# Engineering a nanobody against a tail assembly protein

The target, a tail assembly protein: MKASEIIRTEKNSYRFKIKYSTLCDLREMGVDLMSEKGSKELQNDPTKFRLVFWKGLEAGEMRKFEKEEAFDIFDEVMEEVGPEEFAQIIPKALAIKTKPSKN

The starting nanobody, numbered sequentially along its chain: EVQLVESGGGVVQPGRSLRLSCAASGFSVSFGTMHWVRQAPGKGLEWIGNIKSTGSTDYNPSLKSLVTISRDDSTNTLYLQMNSLRAEDTAIYYCARDSFIISLFDPDPDFEFYWGKGTLVTVSS

Computed backbone of the complex, before any changes:
């Protein structure tokens, strides 16, 4: 089994993973990570971005999270790590190469 | 729909200061990274700096002492403060939103920055 990706904040570490069931669950919730349009919409829609975080957290931590708990963790991660750095984990979890950073 | 509208350009005298604005819609300026970029007449694009979602900023080393990037979440606006303006600062100034999501279906994904139309700053005596 592939290891989960690790999200580190100052006080916590969280495991994040995208399984086939994670993709199916997200699709049922209106989030399609398997299409270019669905993936690109995440950067402009924090509600969908947060759903990806929630379901990836459940898969990585291997347990269910109540919505409120997952959203509190999401807020911690967004404040300390930010959406830009977290978003780099999504392609790694899906084994997609990343584009080099621009300055 | 994502839109960026720069304003605040115009003719200014050398040595003066100027603040440019970038009004954003369709996303929050605090969700992701925003950039300022300029293009002087007949030249290529020059990166000025950025501000990340966390508020952290990075600047082009050649401009670092002259510029400051900030934002206002309540008005969803990005700012560029420029000080001690020189004739070589004459350019069209653009704000841009960095793309940070990569699609699974493009092995060589096209990053699509959202760009404003720019605002012209002319530094002239």
């Amino acid at each position: 089994m592939k290891a989960s990706e690790i999200i580190r904040t100052e006080k916590n570490s969280y495991r994040f993973k995208i399984k086939y069931s994670t993709l199916c669950d997200l699709r049922e919730m209106g989030v399609d990570l398997m299409s270019e349009k669905g993936s690109k919409e995440l950067q402009n829609d924090p509600t969908k971005f947060r759903l990806v975080f929630w379901k990836g957290l459940e898969a990585g931590e291997m347990r269910k999270f109540e919505k409120e708990e997952a959203f509190d963790i999401f807020d911690e991660v967004m404040e300390e790590v930010g959406p830009e750095e977290f978003a780099q984990i999504i392609p790694k979890a899906l084994a997609i190469k990343t584009k080099p950073s621009k300055n | 729909e994502v839109q960026l509208v720069e304003s605040g350009g115009g003719v200014v005298q050398p040595g003066r200061s100027l603040r440019l604005s970038c009004a954003a819609s369709g996303f929050s300026v605090s969700f992701g990274t925003m950039h300022w970029v300029r293009q002087a007449p007949g030249k290529g694009l020059e990166w000025i700096g950025n501000i990340k979602s966390t508020g952290s900023t990075d600047y082009n080393p050649s401009l670092k002492s002259l510029v400051t990037i900030s934002r206002d979440d309540s008005t969803n606006t990005l700012y560029l403060q420029m000080n001690s303006l020189r004739a070589e600062d004459t350019a069209i100034y653009y704000c841009a939103r960095d793309s940070f999501i990569i699609s699974l279906f493009d092995p060589d994904p096209d990053f699509e920055f959202y760009w404003g139309k720019g605002t012209l700053v002319t530094v002239s005596s």

All structures here were computer models of the nanobody with its target, and all binding outcomes were predicted from them rather than measured.

## CDR3 and its neighbouring loops

The first mutant combined R97Q, I102E and F113Y in the binder's CDR3. Modelled in complex with the target, it was seemingly a weaker binder than the starting design, which remained the incumbent, or best design so far. R97 had formed hydrogen bonds with target N44 and the backbone of target Q43. I102 had only grazed target S39 and P91, and F113 had made no lasting contact. The mutant could not be placed reliably on the target, and the loss could not be assigned to any one change.

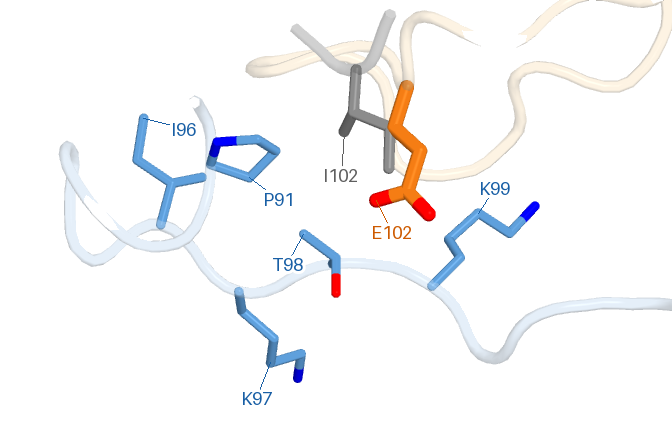
The I102E change near target P91, I96 and K97, with the old side chain in gray, the new one in orange and target residues in blue. Throughout, dashed lines are the polar contacts of just the one model drawn; the text follows the consensus of the predictions, so the two can differ.

With I102V alone, the predicted interaction with the target was essentially unaffected, and the incumbent stayed. Valine, one carbon smaller than isoleucine, still brushed target S39 but no longer reached P91, while binder F27 gained a contact with target N44. The extra carbon apparently contributed little at the edge of the interface.

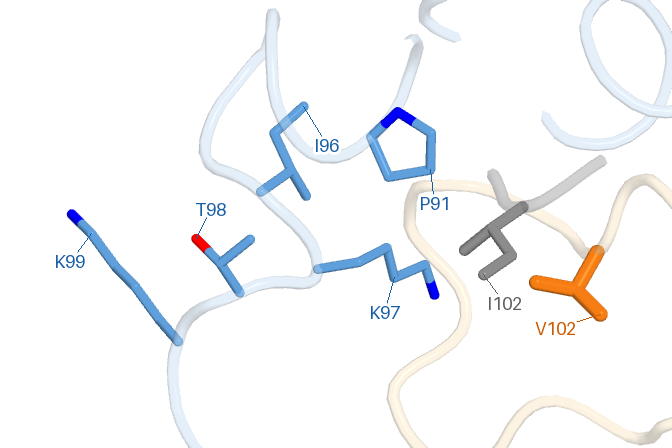
The I102V change, shown with target P91 and I96 through K99.

When F31H was paired with I102V, the binder's predicted hold on the target was weaker. F31, in CDR1, had rested against target Q43, P46, F49 and P83, and no dependable binding geometry emerged for the mutant. Because I102V had been neutral alone, F31H was the likely cause. Histidine kept a flat ring, but a smaller and more polar one that presumably suited the target's prolines and phenylalanine less well.

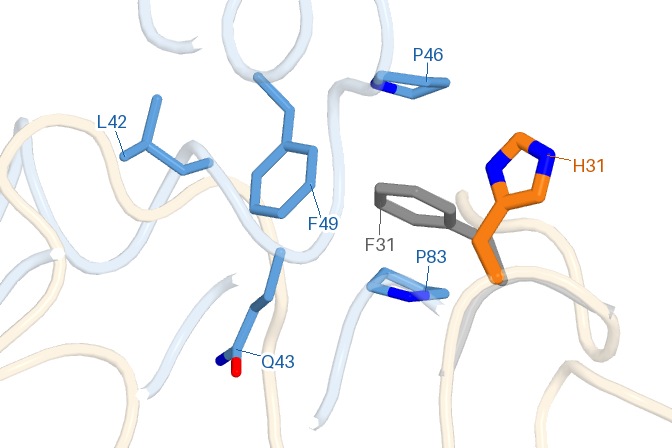
The F31H change, laid onto the earlier design's pose among target Q43, P46, F49 and P83.

The mutant carrying S53L, I102H and F111W was expected to bind less avidly than the incumbent. S53, in CDR2, had sat against target P83 and hydrogen-bonded to target E84 through both backbone and side chain. I102 had been peripheral, and F111 had lacked a steady partner. Leucine removed a hydroxyl suited to the glutamate and added bulk in its place. That was a plausible cause, although the change was not isolated and the mutant's position on the target was uncertain.

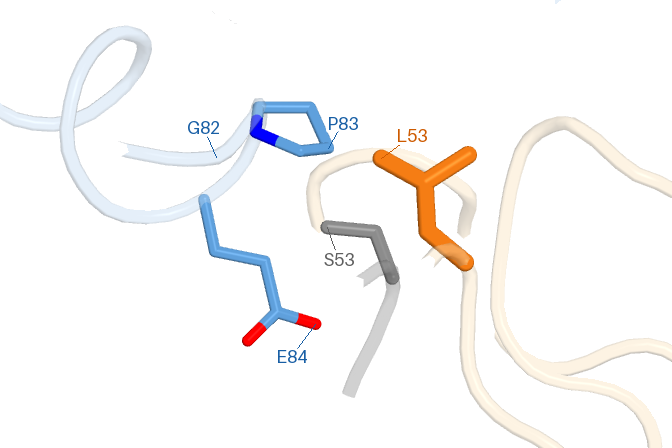
The S53L change beside target G82, P83 and E84.

## The hydrophobic stretch of CDR3

Together, R97Y, F100T and P107L likely made the nanobody a looser binder, according to the prediction. F100 had lain against target Q43, F49, P83, E84 and A87, with a backbone hydrogen bond to Q43. Threonine could hardly have covered the same helical surface, and tyrosine was unlikely to reproduce the bonds from R97 to target Q43 and N44. P107 had made no consistent contact. With no trustworthy complex to inspect, either of the first two changes could have explained the result.

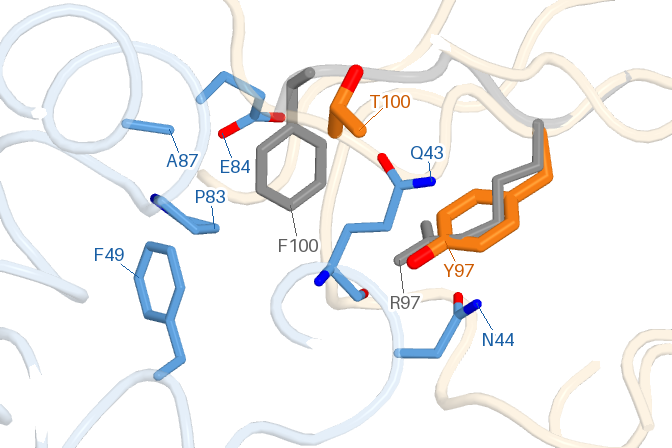
The F100T and R97Y changes, laid onto the earlier design's pose with target Q43, N44, F49, P83, E84 and A87.

The I101P mutant, modelled with the target, appeared to be a weaker binder than the incumbent. I101 had nestled against target S39, L42, Q43 and F49, whereas the proline version found no well-defined placement. Proline offers less hydrophobic reach, restricts the backbone and lacks an amide hydrogen. This single change showed that the position mattered, but did not separate lost packing from an altered loop shape.

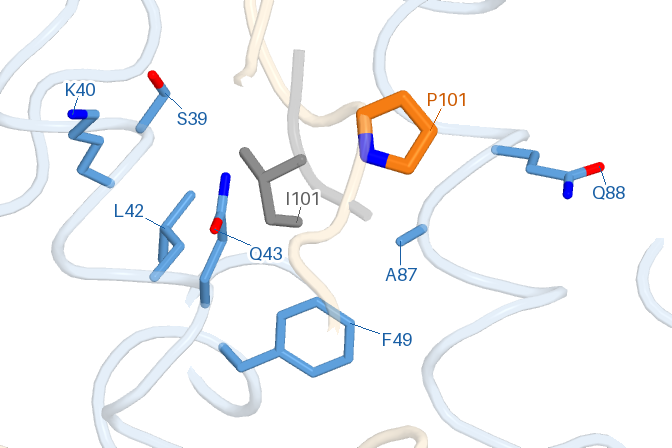
The I101P change among target S39, L42, Q43, F49 and A87.

With F100P, F105I and F111Y, the computed interaction with the target suffered. The changes removed the F100 ring from the surface around target F49 and P83, and the F105 ring from target M34 and S35, while F111 had no regular contact to lose. The model left the new contacts unresolved. F100P seemed the strongest suspect, since it both shrank a broadly engaged side chain and constrained the loop, but it was not tested alone.

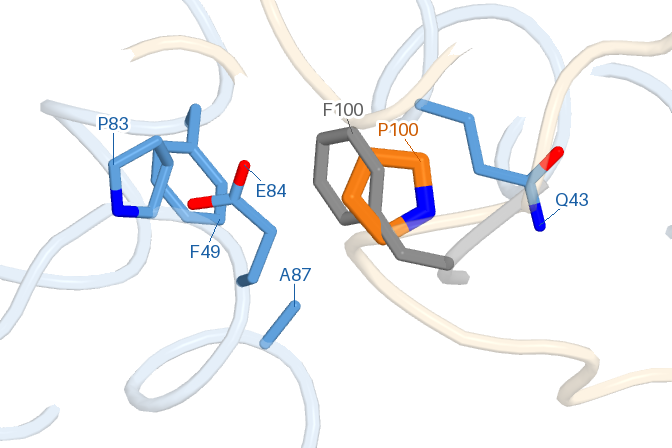
The F100P change facing target Q43, F49, P83, E84 and A87.

In the mutant combining F100H, I102F and L104W, the binder's modelled hold was weaker, and the starting design remained the incumbent. L104 had touched a hydrophobic group of target residues, L33, M34 and L94. The mutant enlarged this side chain and the marginal one at 102 while making the ring at 100 more polar, and it could not be docked with confidence. Crowding or poorer packing at 100 might have been responsible. In either case, the added aromatic bulk did not yield a net gain.

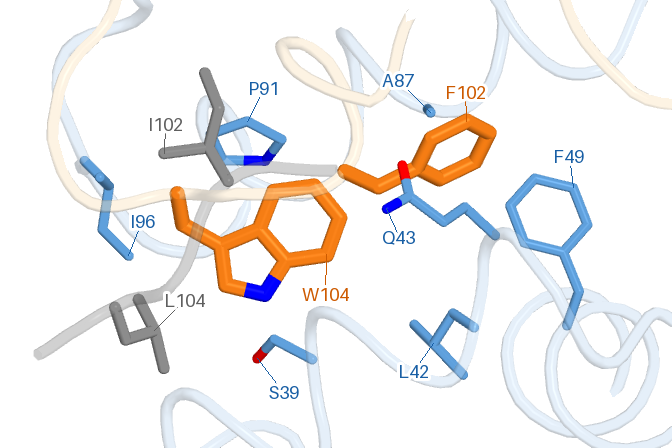
The L104W and I102F changes, laid onto the earlier design's pose near target S39, L42, F49, P91 and I96.

## The polar contacts at target Q43 and N44

T54V, S99N and F111L together were predicted to make the nanobody a tighter binder, and this mutant became the incumbent. In CDR2, T54 had skimmed target E79 through G82, and the similarly shaped but nonpolar valine also reached M78. In CDR3, the hydrogen bond from S99 to target Q43 gave way to packing by N99. Position 111 still had no steady contact, while binder V2 and F27 settled against target N44. Several small adjustments may have added up, but no single change could be credited.

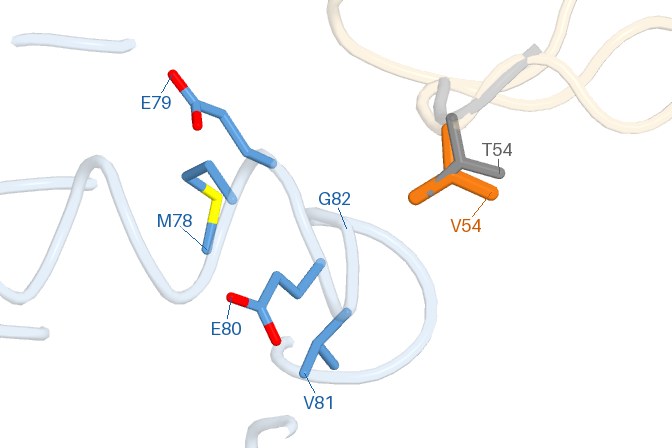
The T54V change alongside target M78, E79, E80, V81 and G82.

The R97Q mutant was expected to bind about as well as the new incumbent and was not kept. Glutamine preserved the hydrogen bond to target N44 but lost the one to the Q43 backbone, while binder D98 gained a backbone hydrogen bond to Q43. The side-chain bond from binder S53 to target E84 disappeared, as did packing by binder V2 and N99. In this background, a long polar side chain apparently sufficed at 97 even without a positive charge.

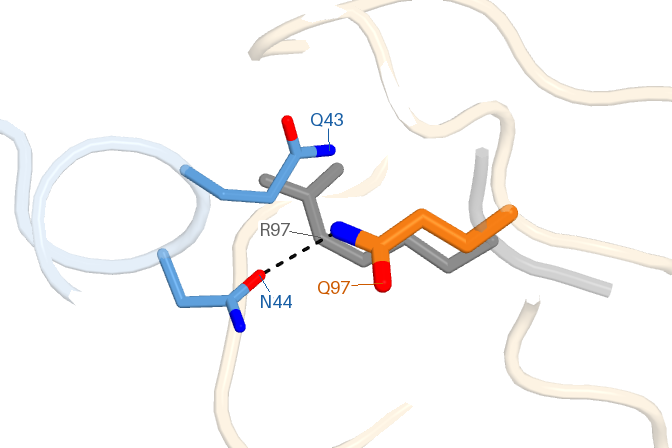
The R97Q change next to target Q43 and N44.

## The patch around target M34

The L104V mutant, modelled against the target, seemed no different as a binder, so leucine stayed. In the incumbent, L104 had leaned on target L33, P91 and L94. Valine instead met target M34 and I96, both in loops, and binder V2 lost its contact with target N44. This broad hydrophobic patch seemed to offer a smaller side chain alternative partners of similar value.

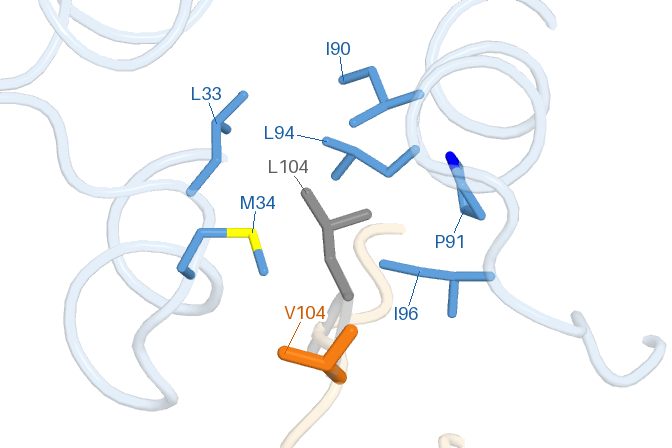
The L104V change among target L33, M34, P91, L94 and I96.

With F105M, the predicted interaction was largely unaffected, and the change was not carried forward. Methionine lay against target M34 just as phenylalanine had. The contact evidently did not need an aromatic ring, since a flexible nonpolar chain served about equally well.

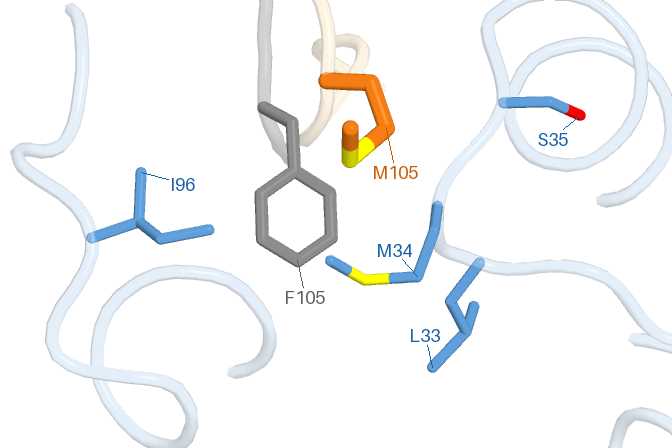
The F105M change near target L33, M34, S35 and I96.

In the F105V mutant, the binder's computed hold was about the same, and the incumbent again stood. Even the short valine reached target M34, although binder V2 and Y114 lost their contacts with target N44. Taken with the methionine result, this suggested that position 105 accepted nonpolar side chains of quite different sizes and shapes.

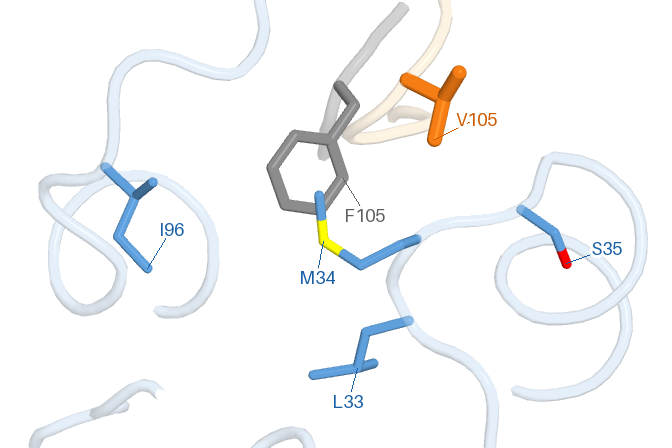
The F105V change, shown with target L33, M34, S35 and I96.

## The base of CDR3 and the adjoining CDR1

The D98E mutant was expected to bind more avidly than the incumbent, and replaced it. D98 had made only glancing contact with target Q43, and E98 had no steady target partner at all. The gains lay further along the loop: I101 acquired a backbone hydrogen bond to target Q43 and packing against A87, and I102 formed a backbone hydrogen bond to target K40. Binder V2 and Y114 let go of target N44. Lengthening the acidic side chain by one carbon probably acted indirectly, by adjusting how CDR3 lay on the target.

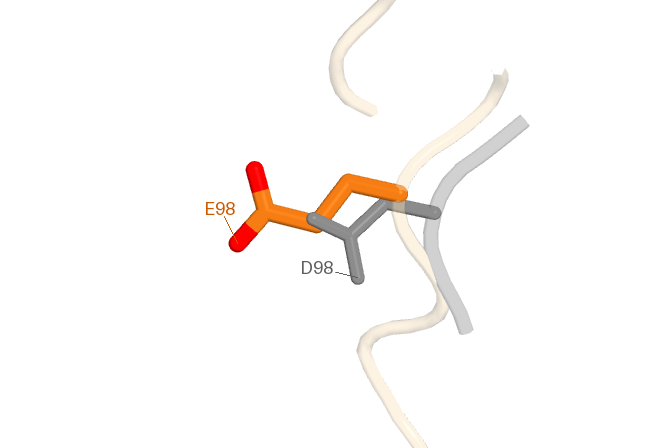
The D98E change, with no target residue close enough to be drawn.

F100R was predicted to make the nanobody a far looser binder than this incumbent. Phenylalanine had continued to span target Q43, F49, P83, E84 and A87, and with arginine no convincing complex formed. A salt bridge to target E84 might have seemed possible, but much of the site was nonpolar. A flexible, charged side chain was probably costly to bury there and a poor substitute for the ring.

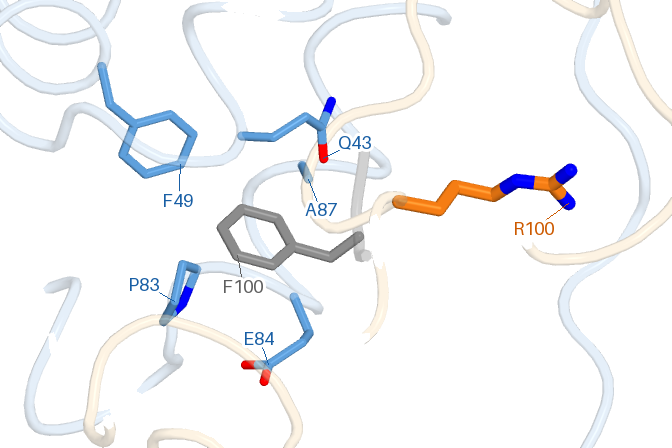
The F100R change amid target Q43, F49, P83, E84 and A87.

The R97N mutant, in its modelled complex, was seemingly a much weaker binder. R97 had packed against target Q43 and hydrogen-bonded to both its backbone and N44, whereas asparagine bonded only to Q43. Binder F31 lost its packing against target Q43, N99 lost a hydrogen bond it had by then formed to that residue, and I101 drew away from target A87. New packing between binder V54 and target V81 did not compensate. Since glutamine had been tolerated earlier, asparagine may simply have been too short to reach N44.

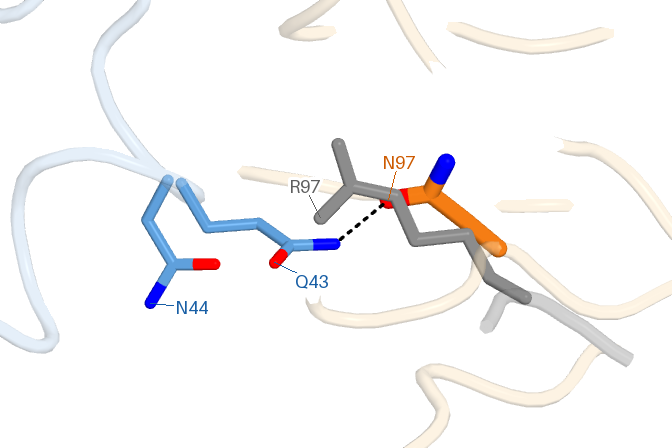
The R97N change beside target Q43 and N44.

With G32L and R97Q together, the predicted interaction suffered severely. G32, in CDR1, had lain just within reach of target P83 and E84, and R97 had engaged target Q43 and N44. The mutant had no clear binding position. A leucine in place of glycine could have crowded the interface or distorted the loop. However, R97Q had been neutral only before D98E was adopted next to it, so G32L could not take the blame with certainty.

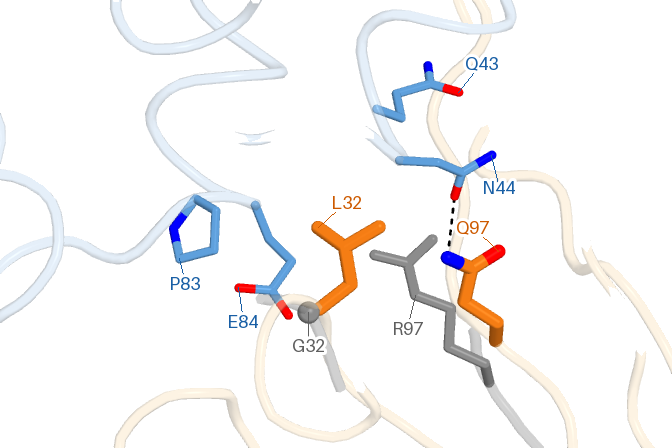
The G32L and R97Q changes with target Q43, N44, P83 and E84.

In the mutant carrying F27L and I102V, the binder's predicted hold was stronger, and both changes entered the incumbent. In CDR1, F27 had rested against target N44, which leucine only brushed. V102 kept a light contact with target K40 but lost the backbone hydrogen bond made by I102. Binder Y114 regained its hydrogen bond to target N44, while N99 lost its bond to target Q43. These contacts did not explain the gain. I102V had been neutral in the starting design, but neither change was tested alone in this background.

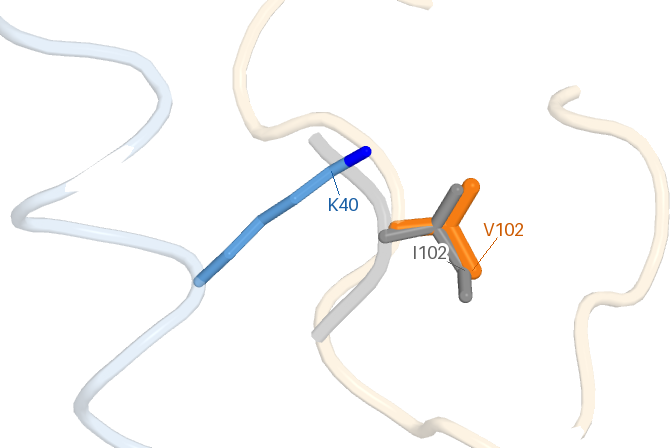
The I102V change next to target K40.

The R97L mutant was expected to bind far less avidly than the incumbent and was discarded. Leucine's side chain could make none of arginine's hydrogen bonds to target N44 and the Q43 backbone, and the model gave no reliable arrangement of the two proteins. Alongside the glutamine and asparagine mutants, this suggested that position 97 needed both length and a polar tip.

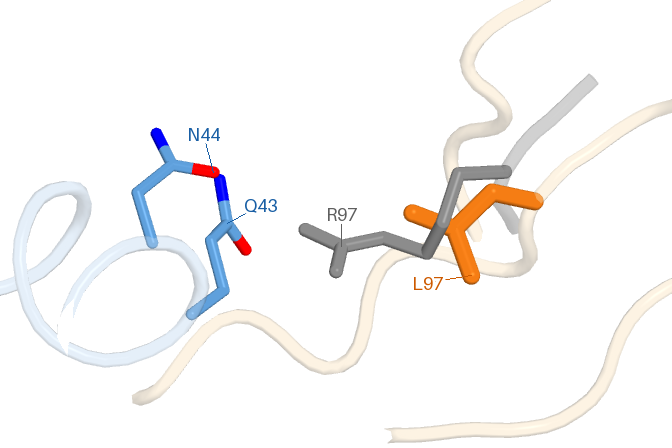
The R97L change facing target Q43 and N44.

## The assembled interface

The best design overall carried F27L, T54V, D98E, S99N, I102V and F111L. It was predicted to bind far better than the starting nanobody, although its interface was modelled with only moderate confidence.

The final sequence: EVQLVESGGGVVQPGRSLRLSCAASGLSVSFGTMHWVRQAPGKGLEWIGNIKSVGSTDYNPSLKSLVTISRDDSTNTLYLQMNSLRAEDTAIYYCARENFIVSLFDPDPDLEFYWGKGTLVTVSS

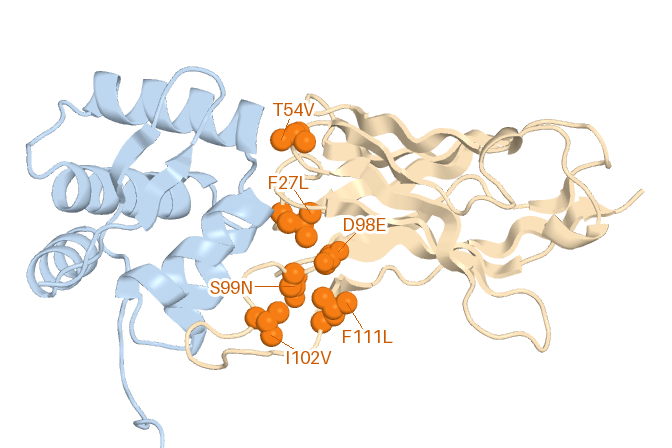
The whole final complex, with the target in pale blue, the binder in pale orange and the side chains that differ from the start as orange spheres.

## What the target wanted from a binder

The predictions favored a hydrophobic core of binder F31, F100 and I101, laid across the helical surface formed by target L42, Q43, P46, F49, P83 and A87. Phenylalanine at 31 and 100 and isoleucine at 101 were best left in place. Every mutant that altered one of them fared worse, although only F100R and I101P were tested singly.

Polar contacts flanked this core. On one side, binder T33 and S53 hydrogen-bonded to target E84, which argued for small hydroxyl-bearing residues there. On the other, binder R97 engaged target Q43 and N44, supported by a hydrogen bond from binder Y114 to N44 and a salt bridge from binder E112 to target K40. Position 97 appeared to need a long hydrogen-bonding side chain: arginine or, in one background, glutamine.

Binder positions 104 and 105 covered the nonpolar patch around target M34, P91, L94 and I96 more forgivingly, accepting smaller hydrophobic residues without predicted gain or loss. The improvements came from modest changes around the main contacts, including one at 98 that left no steady contact of its own. The predictions favored such tuning and disfavored a positive charge at 100, proline at 101 and a short or nonpolar residue at 97. Less certainly, they also argued against a polar ring at 31 and added bulk at 32 or 53.